# Editing a nanobody against a Sporolactobacillus DUF2521 family protein

The target is a DUF2521 family protein from Sporolactobacillus, possibly a single domain of it.

Target sequence: MGIVMDFQERQRHKQLDFERRALQDLSFEKIEKAIHRSFDLFIPAIPSGGGIALEMCAEYALEAFLLGSSMSRFGFYGENRETAYERCEASFARLLDDFCDFWQFWMPEDTRLSDLRQSCERYLREWWTDGFETSLKRWKLKLR

Starting nanobody, numbered sequentially along the chain: EVQLVESGGGLVQAGGSLRLSCVASGITLRNGYNAWYRQPPGNERDWVATIGRRRSFYADSVKGRFTVSRDNAKNTLYLQMNSLEPEDTATYYCWDKAARIWGQGTLVTVSS

Computed backbone of the complex, before any changes:
């Protein structure tokens, strides 16, 4: 009789709620443009049916955005963006490694992995920065 | 000599669970990319899940219900399937990216 969600299920639901709220700050068109800007050379390797690339890139954009957003209070209190980034550098590196792993599964064996990693990093840093700056703006508005 | 052998398929009622196994011989699964695909009756093979070097990825239709894992000591890939639906009925195949080989498949039938 599993009427009440267990602890792990409740944590998953909280995570999904945060993801849904953060997506309200993201434009669907902006995500698609960022995908094409960073991955135009790699997208043909992923099957076009089912939206595999779009869904995964959107999920990673959200994670990077939330990570940047979580650092915005340090920027509000005076840290520059690079100093604030250093606080989450390990978390960002883990996200980057995971994202590269997703792409690498689909890539042909002759793919230059350093180029792929660079594209993954550029993509995630754009979203991190957007999350940081968007939330910093909100911090400033709230304190008026 | 080099082969992947799936097992664990069968008939199960909707809402049920099943665990598939894929035993590799002649190759090592450790640190590789391995995947499960499925072929519904009369349809093409669809990607289900991948286990990579650091984490696993899932098709949207199975997220939260299926879990892929690998036991390196037994050279075996697993797919734990929970909350099965009739739409999950298919022949399930394991695949190794490095060797580019498929198993022969194991049939899963989910009844209403």
């Amino acid at each position: 009789m599993g009427i009440v969600m267990d602890f792990q299920e409740r944590q998953r639901h909280k995570q999904l709620d945060f993801e849904r709220r953060a997506l309200q700050d993201l434009s669907f068109e902006k995500i698609e443009k960022a995908i094409h800007r960073s991955f135009d050379l790699f997208i043909p390797a992923i099957p076009s049916g089912g939206g595999i690339a779009l869904e995964m890139c959107a999920e990673y954009a959200l994670e990077a955005f939330l990570l940047g957003s979580s650092m915005s209070r340090f920027g509000f209190y005076g840290e520059n963006r690079e100093t604030a980034y250093e606080r989450c550098e390990a978390s960002f590196a883990r996200l980057l490694d995971d994202f590269c792993d997703f792409w690498q599964f689909w890539m042909p064996e002759d793919t230059r992995l350093s180029d792929l990693r660079q594209s993954c990093e550029r993509y995630l840093r754009e979203w991190w920065t957007d999350g940081f700056e968007t939330s910093l703006k909100r911090w400033k508005l709230k304190l008026r | 000599e080099v082969q992947l052998v799936e097992s664990g398929g069968g008939l199960v009622q909707a809402g049920g669970s099943l665990r598939l196994s894929c035993v590799a011989s002649g190759i090592t699964l450790r640190n590789g990319y391995n995947a499960w695909y499925r072929q519904p009756p009369g349809n093409e093979r669809d990607w289900v899940a991948t286990i990579g070097r650091r984490r696993s990825f899932y098709a949207d239709s199975v997220k939260g219900r299926f879990t892929v894992s690998r036991d390196n000591a037994k050279n075996t890939l697993y797919l734990q399937m929970n909350s099965l639906e009739p739409e999950d009925t298919a022949t399930y195949y394991c695949w190794d990216k490095a060797a580019r080989i498929w198993g022969q498949g194991t049939l899963v039938t989910v009844s209403s």

All structures and effects described here come from computation, not from experiment.

## Thr50Gln/Gly52Met

Both edits lie in the binder's CDR2, where Thr50 rests against the target's Phe105 and Gly52 grazes its Asp101. The variant is predicted to engage the target far less strongly than the parent sequence, the best design so far. No reliable binding position emerges. The longer side chains may crowd the target's helix, though their effects cannot be separated.

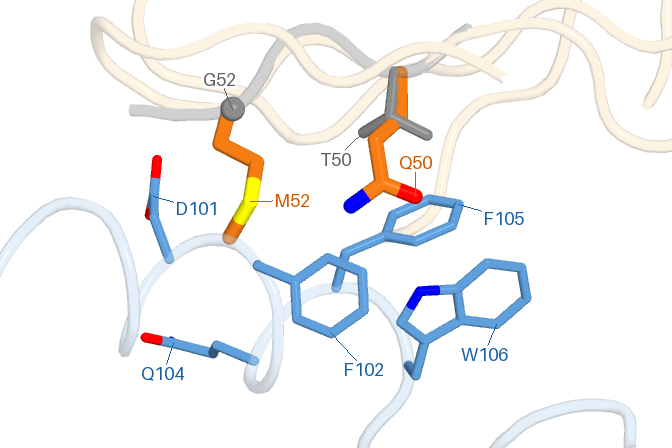
Thr50Gln/Gly52Met on the parent's pose near target Asp101 and Phe105, with old side chains gray, new ones orange and target residues blue. Each close-up shows one of several predicted models, with close polar atoms joined by dashes; some don't hold up in repeat predictions, and the text doesn't count them.

## Phe57Gly/Trp95Val

The binder's Phe57, in CDR2, lies against the target's Met56, Tyr60, Asp101 and Phe102, while Trp95, in CDR3, meets the target's Phe105. What these edits do is sharply reduce predicted binding. The nanobody cannot be placed with confidence, perhaps because removing both aromatic rings leaves too much hydrophobic surface uncovered.

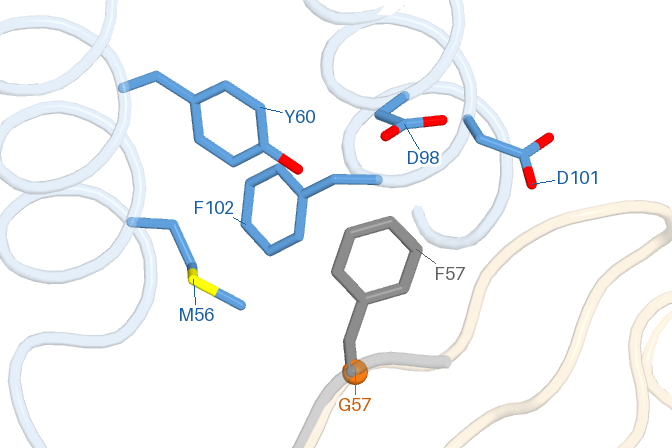
Phe57Gly on the parent's pose, with target Met56, Tyr60 and Phe102.

## Gly52Val/Arg54Phe

Binder Gly52 only brushes the target's Asp101. Its CDR2 neighbor Arg54 forms a salt bridge with the target's Asp97 and a backbone hydrogen bond to Asp101. Predicted affinity is far lower than for the parent sequence, and the complex is uncertain. Phenylalanine cannot pair with an acidic side chain, and valine adds branched bulk, so either could be responsible.

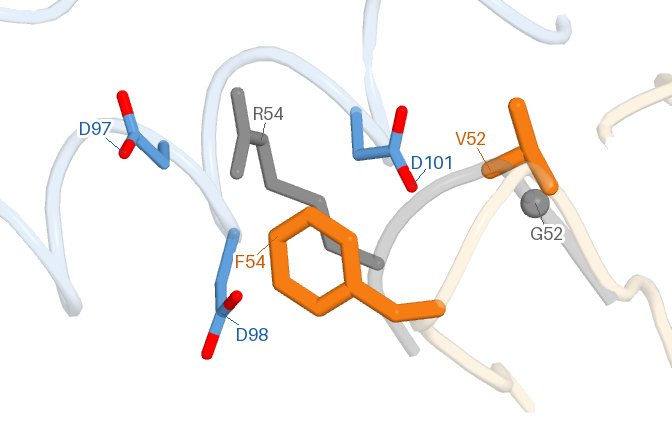
Gly52Val/Arg54Phe on the parent's pose, with target Asp97, Asp98 and Asp101.

## Gly52Arg

Here only the binder's Gly52 changes, beside the target's Asp101. The variant is predicted to bind much less strongly than the parent sequence, and it finds no dependable orientation. A positive charge near an aspartate looks attractive, but it needs room. This site probably lacks that room, or needs a backbone shape that glycine adopts most easily.

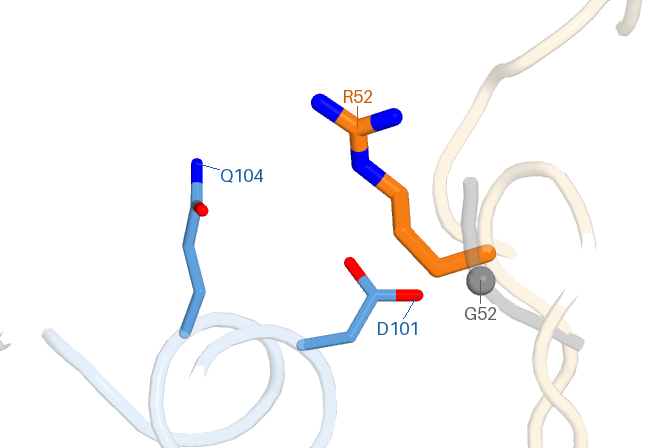
Gly52Arg on the parent's pose, with target Asp101 and Gln104.

## Tyr33Trp/Arg100Lys

The binder's Tyr33, in CDR1, hydrogen-bonds to the target's Asp101 and Gln104 and packs against both and Phe105. Arg100, in CDR3, just reaches the target's Glu109. Together the edits greatly reduce modelled binding.

Lys100 gains a salt bridge to Glu109, and Trp33 still contacts Asp101 and Phe105, but the tyrosine's hydrogen bonds vanish. So do the backbone bonds from binder Arg53 and Arg54 to Asp101, suggesting that the larger ring may displace CDR2.

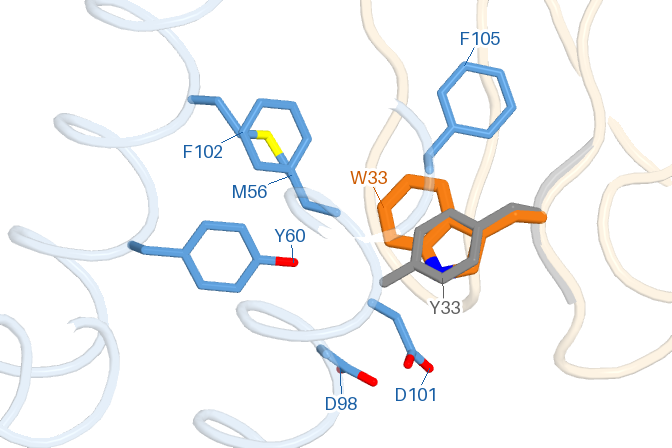
Tyr33Trp, with the old binder laid onto the new pose, near target Asp101, Phe102 and Phe105.

## Tyr33Asn/Arg53Ser

Binder Tyr33 spans the target's Asp101, Gln104 and Phe105, and Arg53, in CDR2, holds Asp101 through a salt bridge and a backbone hydrogen bond. Predicted affinity is similar to that of the parent sequence, which stays in place.

Asn33 hardly reaches Phe105, but Ser53 keeps the backbone bond and adds hydrogen bonds to the target's Asp98 and Asp101. Binder Arg55 gains a salt bridge to target Glu63, while binder Arg54 loses its backbone bond and moves near the like-charged target Arg94. Gains and losses appear to cancel.

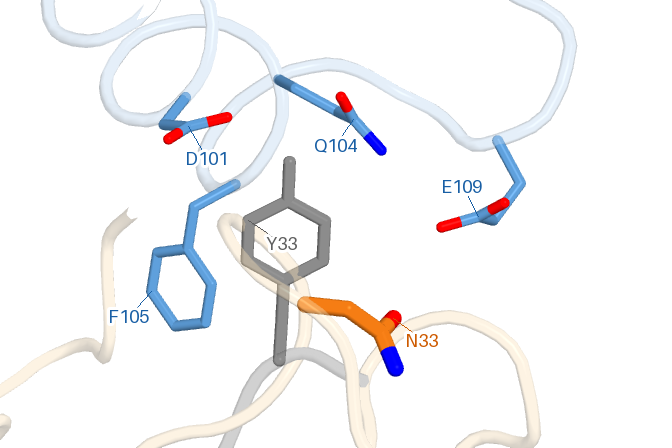
Tyr33Asn with target Asp101, Gln104 and Phe105.

## Asn31Gly/Arg100Lys

The binder's Asn31, in CDR1, has no lasting contact with the target, and Arg100 only skims the target's Glu109. This variant is predicted to engage the target more strongly, and it becomes the parent sequence.

Gly31 remains out of contact and Lys100 still only skims Glu109, so the contacts do not explain the gain. Glycine might ease the shape of CDR1, but neither edit can be credited alone.

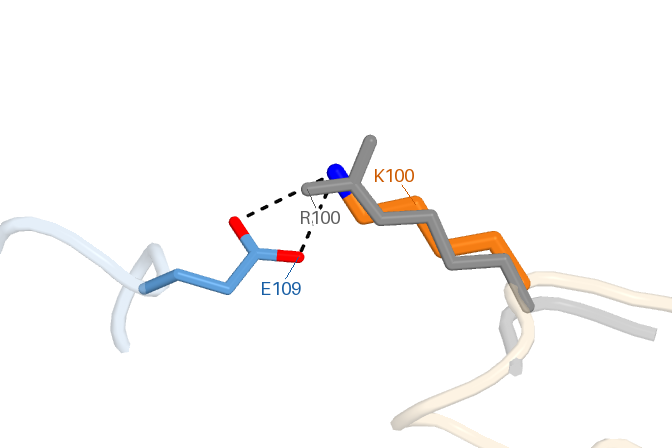
Arg100Lys with target Glu109.

## Tyr33Arg/Phe57Arg

In the current parent sequence, Tyr33 hydrogen-bonds to the target's Asp101 and packs there and on Gln104 and Phe105. Binder Phe57 covers the target's Met56, Asp101 and Phe102. The effect of these edits is a steep drop in predicted binding, with no trustworthy complex. Despite the nearby acid, long charged side chains probably suit these partly hydrophobic surfaces poorly.

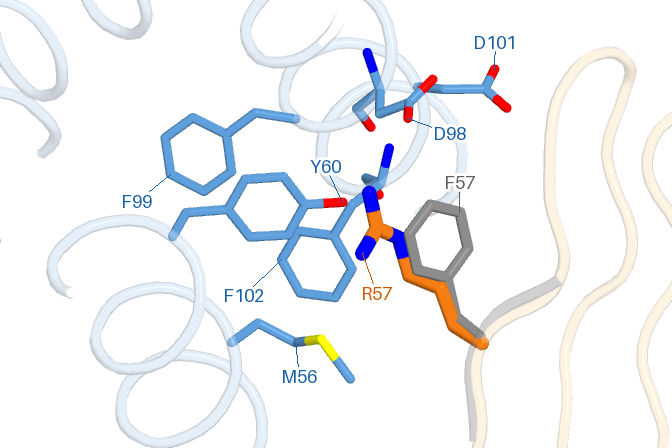
Phe57Arg on the parent's pose, with target Met56, Tyr60 and Phe102.

## Gly52Lys/Trp95Ile

Binder Gly52 lightly touches the target's Asp101, and Trp95 leans on its Phe105. Expected affinity is far lower than for the parent sequence, and the binding mode is unresolved. Lysine may meet the same obstacle as arginine did at position 52, so the result says little about isoleucine at 95.

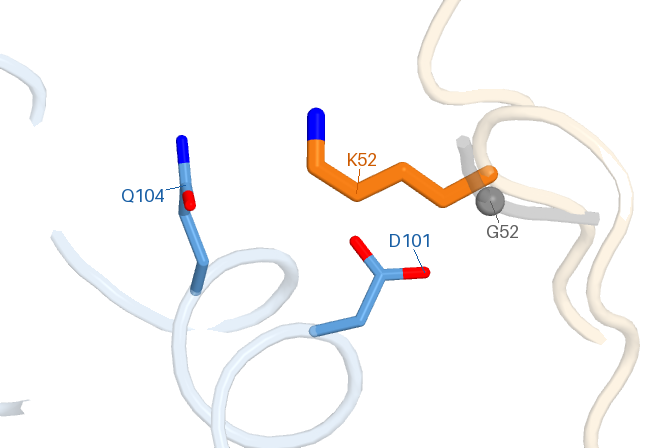
Gly52Lys on the parent's pose, with target Asp101 and Gln104.

## Gly52Asn/Lys97Ile

This variant pairs a change at binder Gly52, next to the target's Asp101, with one in CDR3. There, Lys97 packs against the target's Phe105 and hydrogen-bonds to the backbone of Gln104, Phe105 and Met107. The variant is predicted to bind far less strongly than the parent sequence, without a credible placement. Isoleucine has no amine to supply those bonds, and even asparagine may be too large at 52.

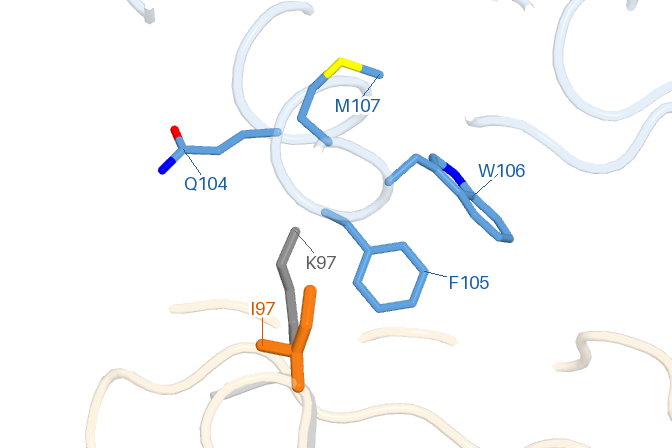
Lys97Ile on the parent's pose, with target Gln104, Phe105 and Met107.

## Arg53Lys/Ser56Pro

Binder Arg53 makes a salt bridge and a backbone bond to the target's Asp101, plus a hydrogen bond to Gln104. Ser56, also in CDR2, makes no consistent contact. What these edits do is boost predicted binding, and both carry forward.

Lys53 keeps only the backbone bond, and Pro56 stays clear of the target. Binder Arg54 gains packing on target Asp98, while binder Phe57 leaves Asp101. Proline may steady the loop, although the pair is not separated. The salt bridge from position 53 seems dispensable.

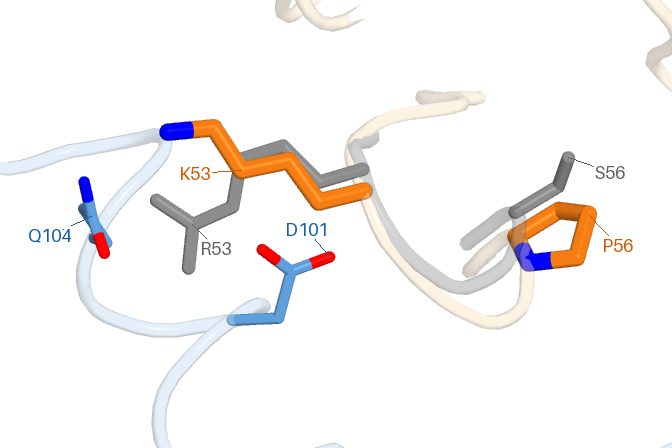
Arg53Lys/Ser56Pro with target Asp101 and Gln104.

## Phe57Asn

The binder's Phe57 now sits against the target's Met56, Phe102 and Phe105. With asparagine there, predicted affinity is higher, and this variant becomes the parent sequence.

Asn57 still packs on Met56 and Phe102 and adds a hydrogen bond to the target's Tyr60. The binder's framework Trp47 shifts from Phe105 to Met56. A compact amide seems to suit this edge of the hydrophobic patch, offering packing and a polar partner without arginine's length or charge. Glycine offers neither.

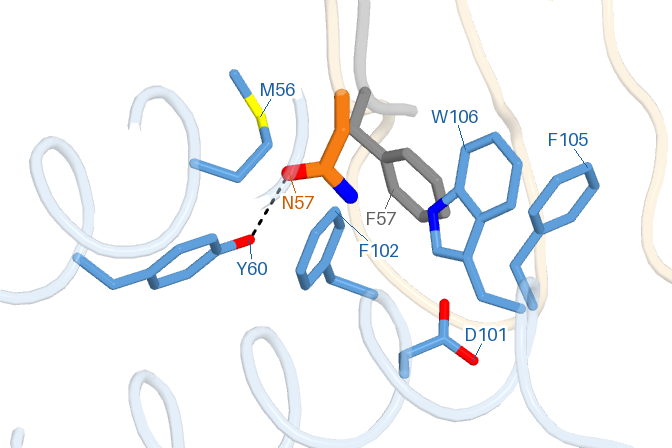
Phe57Asn with target Met56, Tyr60 and Phe102.

## Tyr33Ile/Arg54Asn

Binder Tyr33 hydrogen-bonds to the target's Asp101 and Gln104 and rests on Phe105. Arg54 lies along the target's Asp97, Asp98 and Asp101, with a salt bridge to Asp98 and a backbone bond to Asp101. The variant is predicted to engage the target far less strongly than the parent sequence.

Ile33 packs on Gln104 and Phe105 without hydrogen bonding, Asn54 makes only glancing contacts, and binder Arg55 loses its own salt bridge to Asp98. Extra packing on Phe105 from binder Tyr37 and Trp47 apparently cannot replace this polar network.

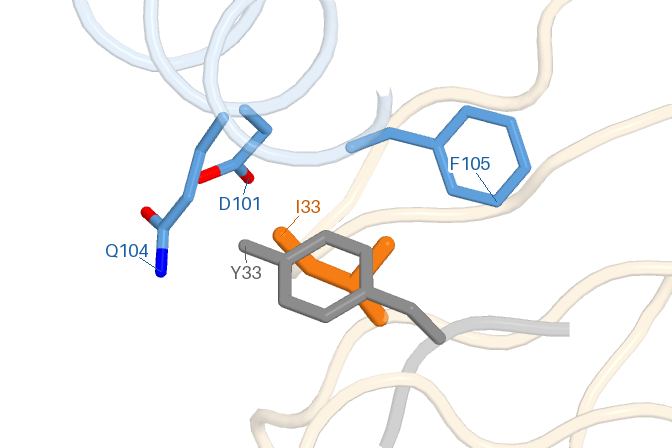
Tyr33Ile with target Asp101, Gln104 and Phe105.

## Arg54Tyr/Lys97Leu

The binder's Arg54 pairs with the target's Asp98, and Lys97 bonds to the target backbone at Gln104, Phe105 and Met107. These edits cut modelled binding severely, leaving no convincing arrangement of the two proteins. Each removes a positive charge from a site that seems suited to one, and their shares of the loss are unknown.

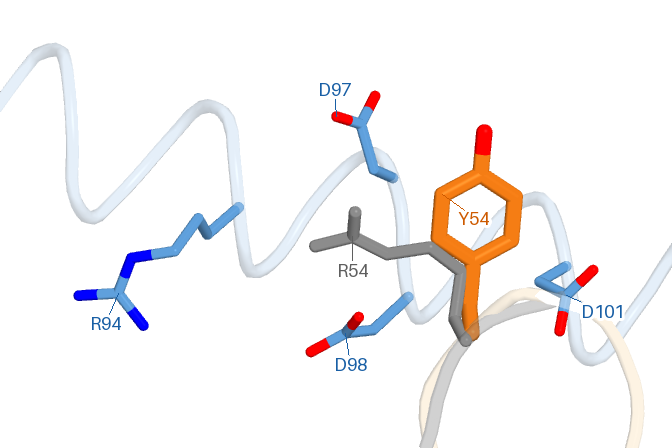
Arg54Tyr on the parent's pose, with target Asp97, Asp98 and Asp101.

## Lys97Phe

This edit alone replaces binder Lys97, which lies against the target's Phe105 and bonds to the backbone where that helix ends. Predicted affinity is far lower than for the parent sequence, and the nanobody has no well-defined position. Helix ends expose carbonyl oxygens that an amine can cap. Phenylalanine, like isoleucine and leucine, cannot do so, which probably outweighs any aromatic packing it might offer.

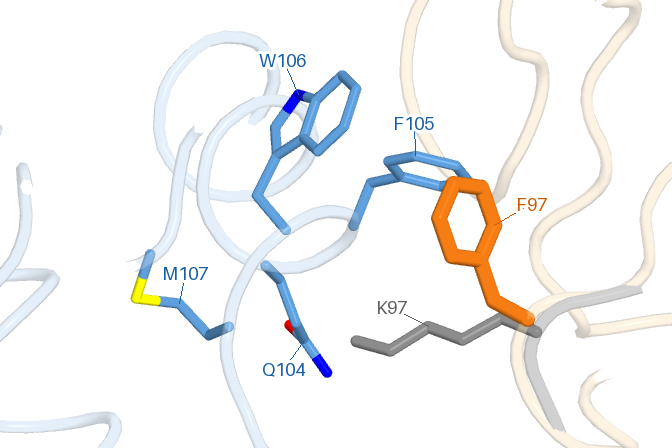
Lys97Phe on the parent's pose, with target Gln104, Phe105 and Met107.

## Thr50Phe/Arg55Val

Binder Thr50 touches the target's Phe105. Arg55, in CDR2, forms salt bridges with the target's Glu59, Glu63 and Asp98 and hydrogen-bonds to its Tyr60. The variant is predicted to bind less strongly than the parent sequence.

Phe50 reaches both Phe102 and Phe105 on the target, but Val55 retains only packing on Asp98. Binder Asn57 also loses its bond to Tyr60, and Trp47 its contact with Met56. The added hydrophobic contact likely fails to repay these losses.

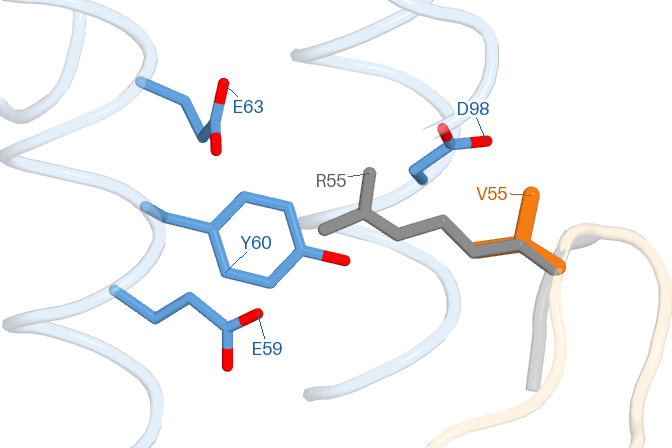
Arg55Val with target Glu59, Tyr60, Glu63 and Asp98.

## Tyr33Ala

Binder Tyr33, which hydrogen-bonds to the target's Asp101 and Gln104 and packs on Phe105, is trimmed to alanine. What this edit does is reduce predicted binding relative to the parent sequence.

Ala33 contacts only Phe105, so tyrosine's reach and hydrogen bonding appear to matter. The earlier Tyr33Asn variant may have held level because Arg53Ser supplied other bonds to the same helix.

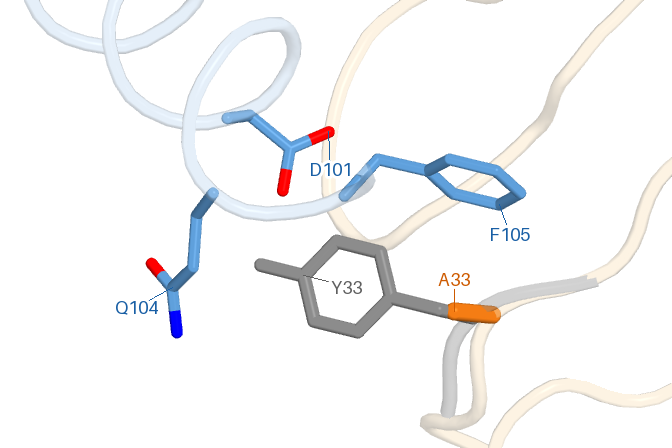
Tyr33Ala with target Asp101, Gln104 and Phe105.

## Tyr33Trp/Gly52Pro

Both binder positions face the target's Asp101, Tyr33 with a hydrogen bond and Gly52 with a faint touch. Expected affinity is far lower than for the parent sequence.

Trp33 packs on the target's Gln104 and Phe105, and Pro52 on Asp101 and Phe105, but the tyrosine's hydrogen bonds are gone. Proline may also distort CDR2. More contact surface does not necessarily mean a better fit.

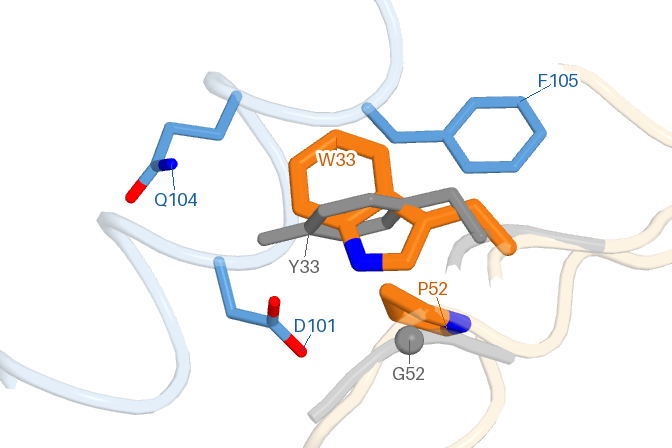
Tyr33Trp/Gly52Pro with target Asp101, Gln104 and Phe105.

## What this target wants from a binder

The best design carries Asn31Gly/Arg53Lys/Ser56Pro/Phe57Asn/Arg100Lys. It is predicted to bind far better than the starting nanobody, with a confidently modelled interface.

Final sequence: EVQLVESGGGLVQAGGSLRLSCVASGITLRGGYNAWYRQPPGNERDWVATIGKRRPNYADSVKGRFTVSRDNAKNTLYLQMNSLEPEDTATYYCWDKAAKIWGQGTLVTVSS

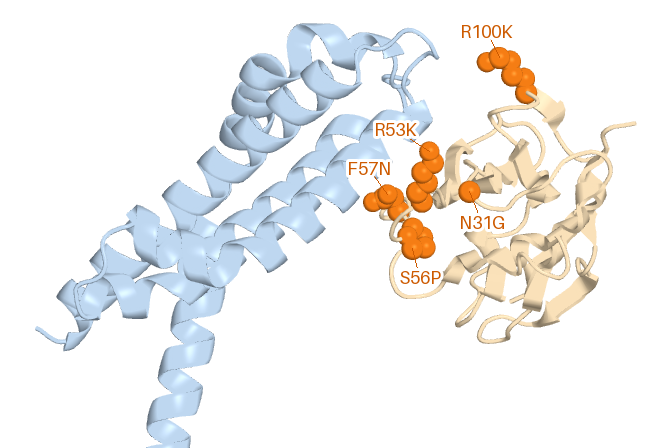
The whole final complex, with the target pale blue, the binder pale orange and side chains that differ from the start as orange spheres.

The predictions favor a hydrophobic center surrounded by well-placed polar groups. Binder Tyr33, Ala35, Thr50, Trp95 and Lys97 gather around the target's Phe105, while Trp47 covers the target's Ile52, Met56 and Trp106. Single edits support tyrosine at binder position 33 for bonding to Asp101 and Gln104, glycine at 52, lysine at 97 to cap the helix, and asparagine at 57 to combine packing with a bond to Tyr60.

The target's acidic Glu59, Glu63 and Asp98 appear to favor the binder's Arg54, Arg55 and Lys63, though the arginines are changed only in paired edits and Lys63 is untested. Binder position 53 keeps its backbone bond to Asp101 with arginine, serine or lysine. Gly31, Pro56 and Lys100 accompany predicted gains while making little or no contact.

The predictions argue against adding a side chain at binder position 52, putting a hydrophobic residue at 97, or giving up the polar contacts of Tyr33, Arg54 and Arg55 for packing alone.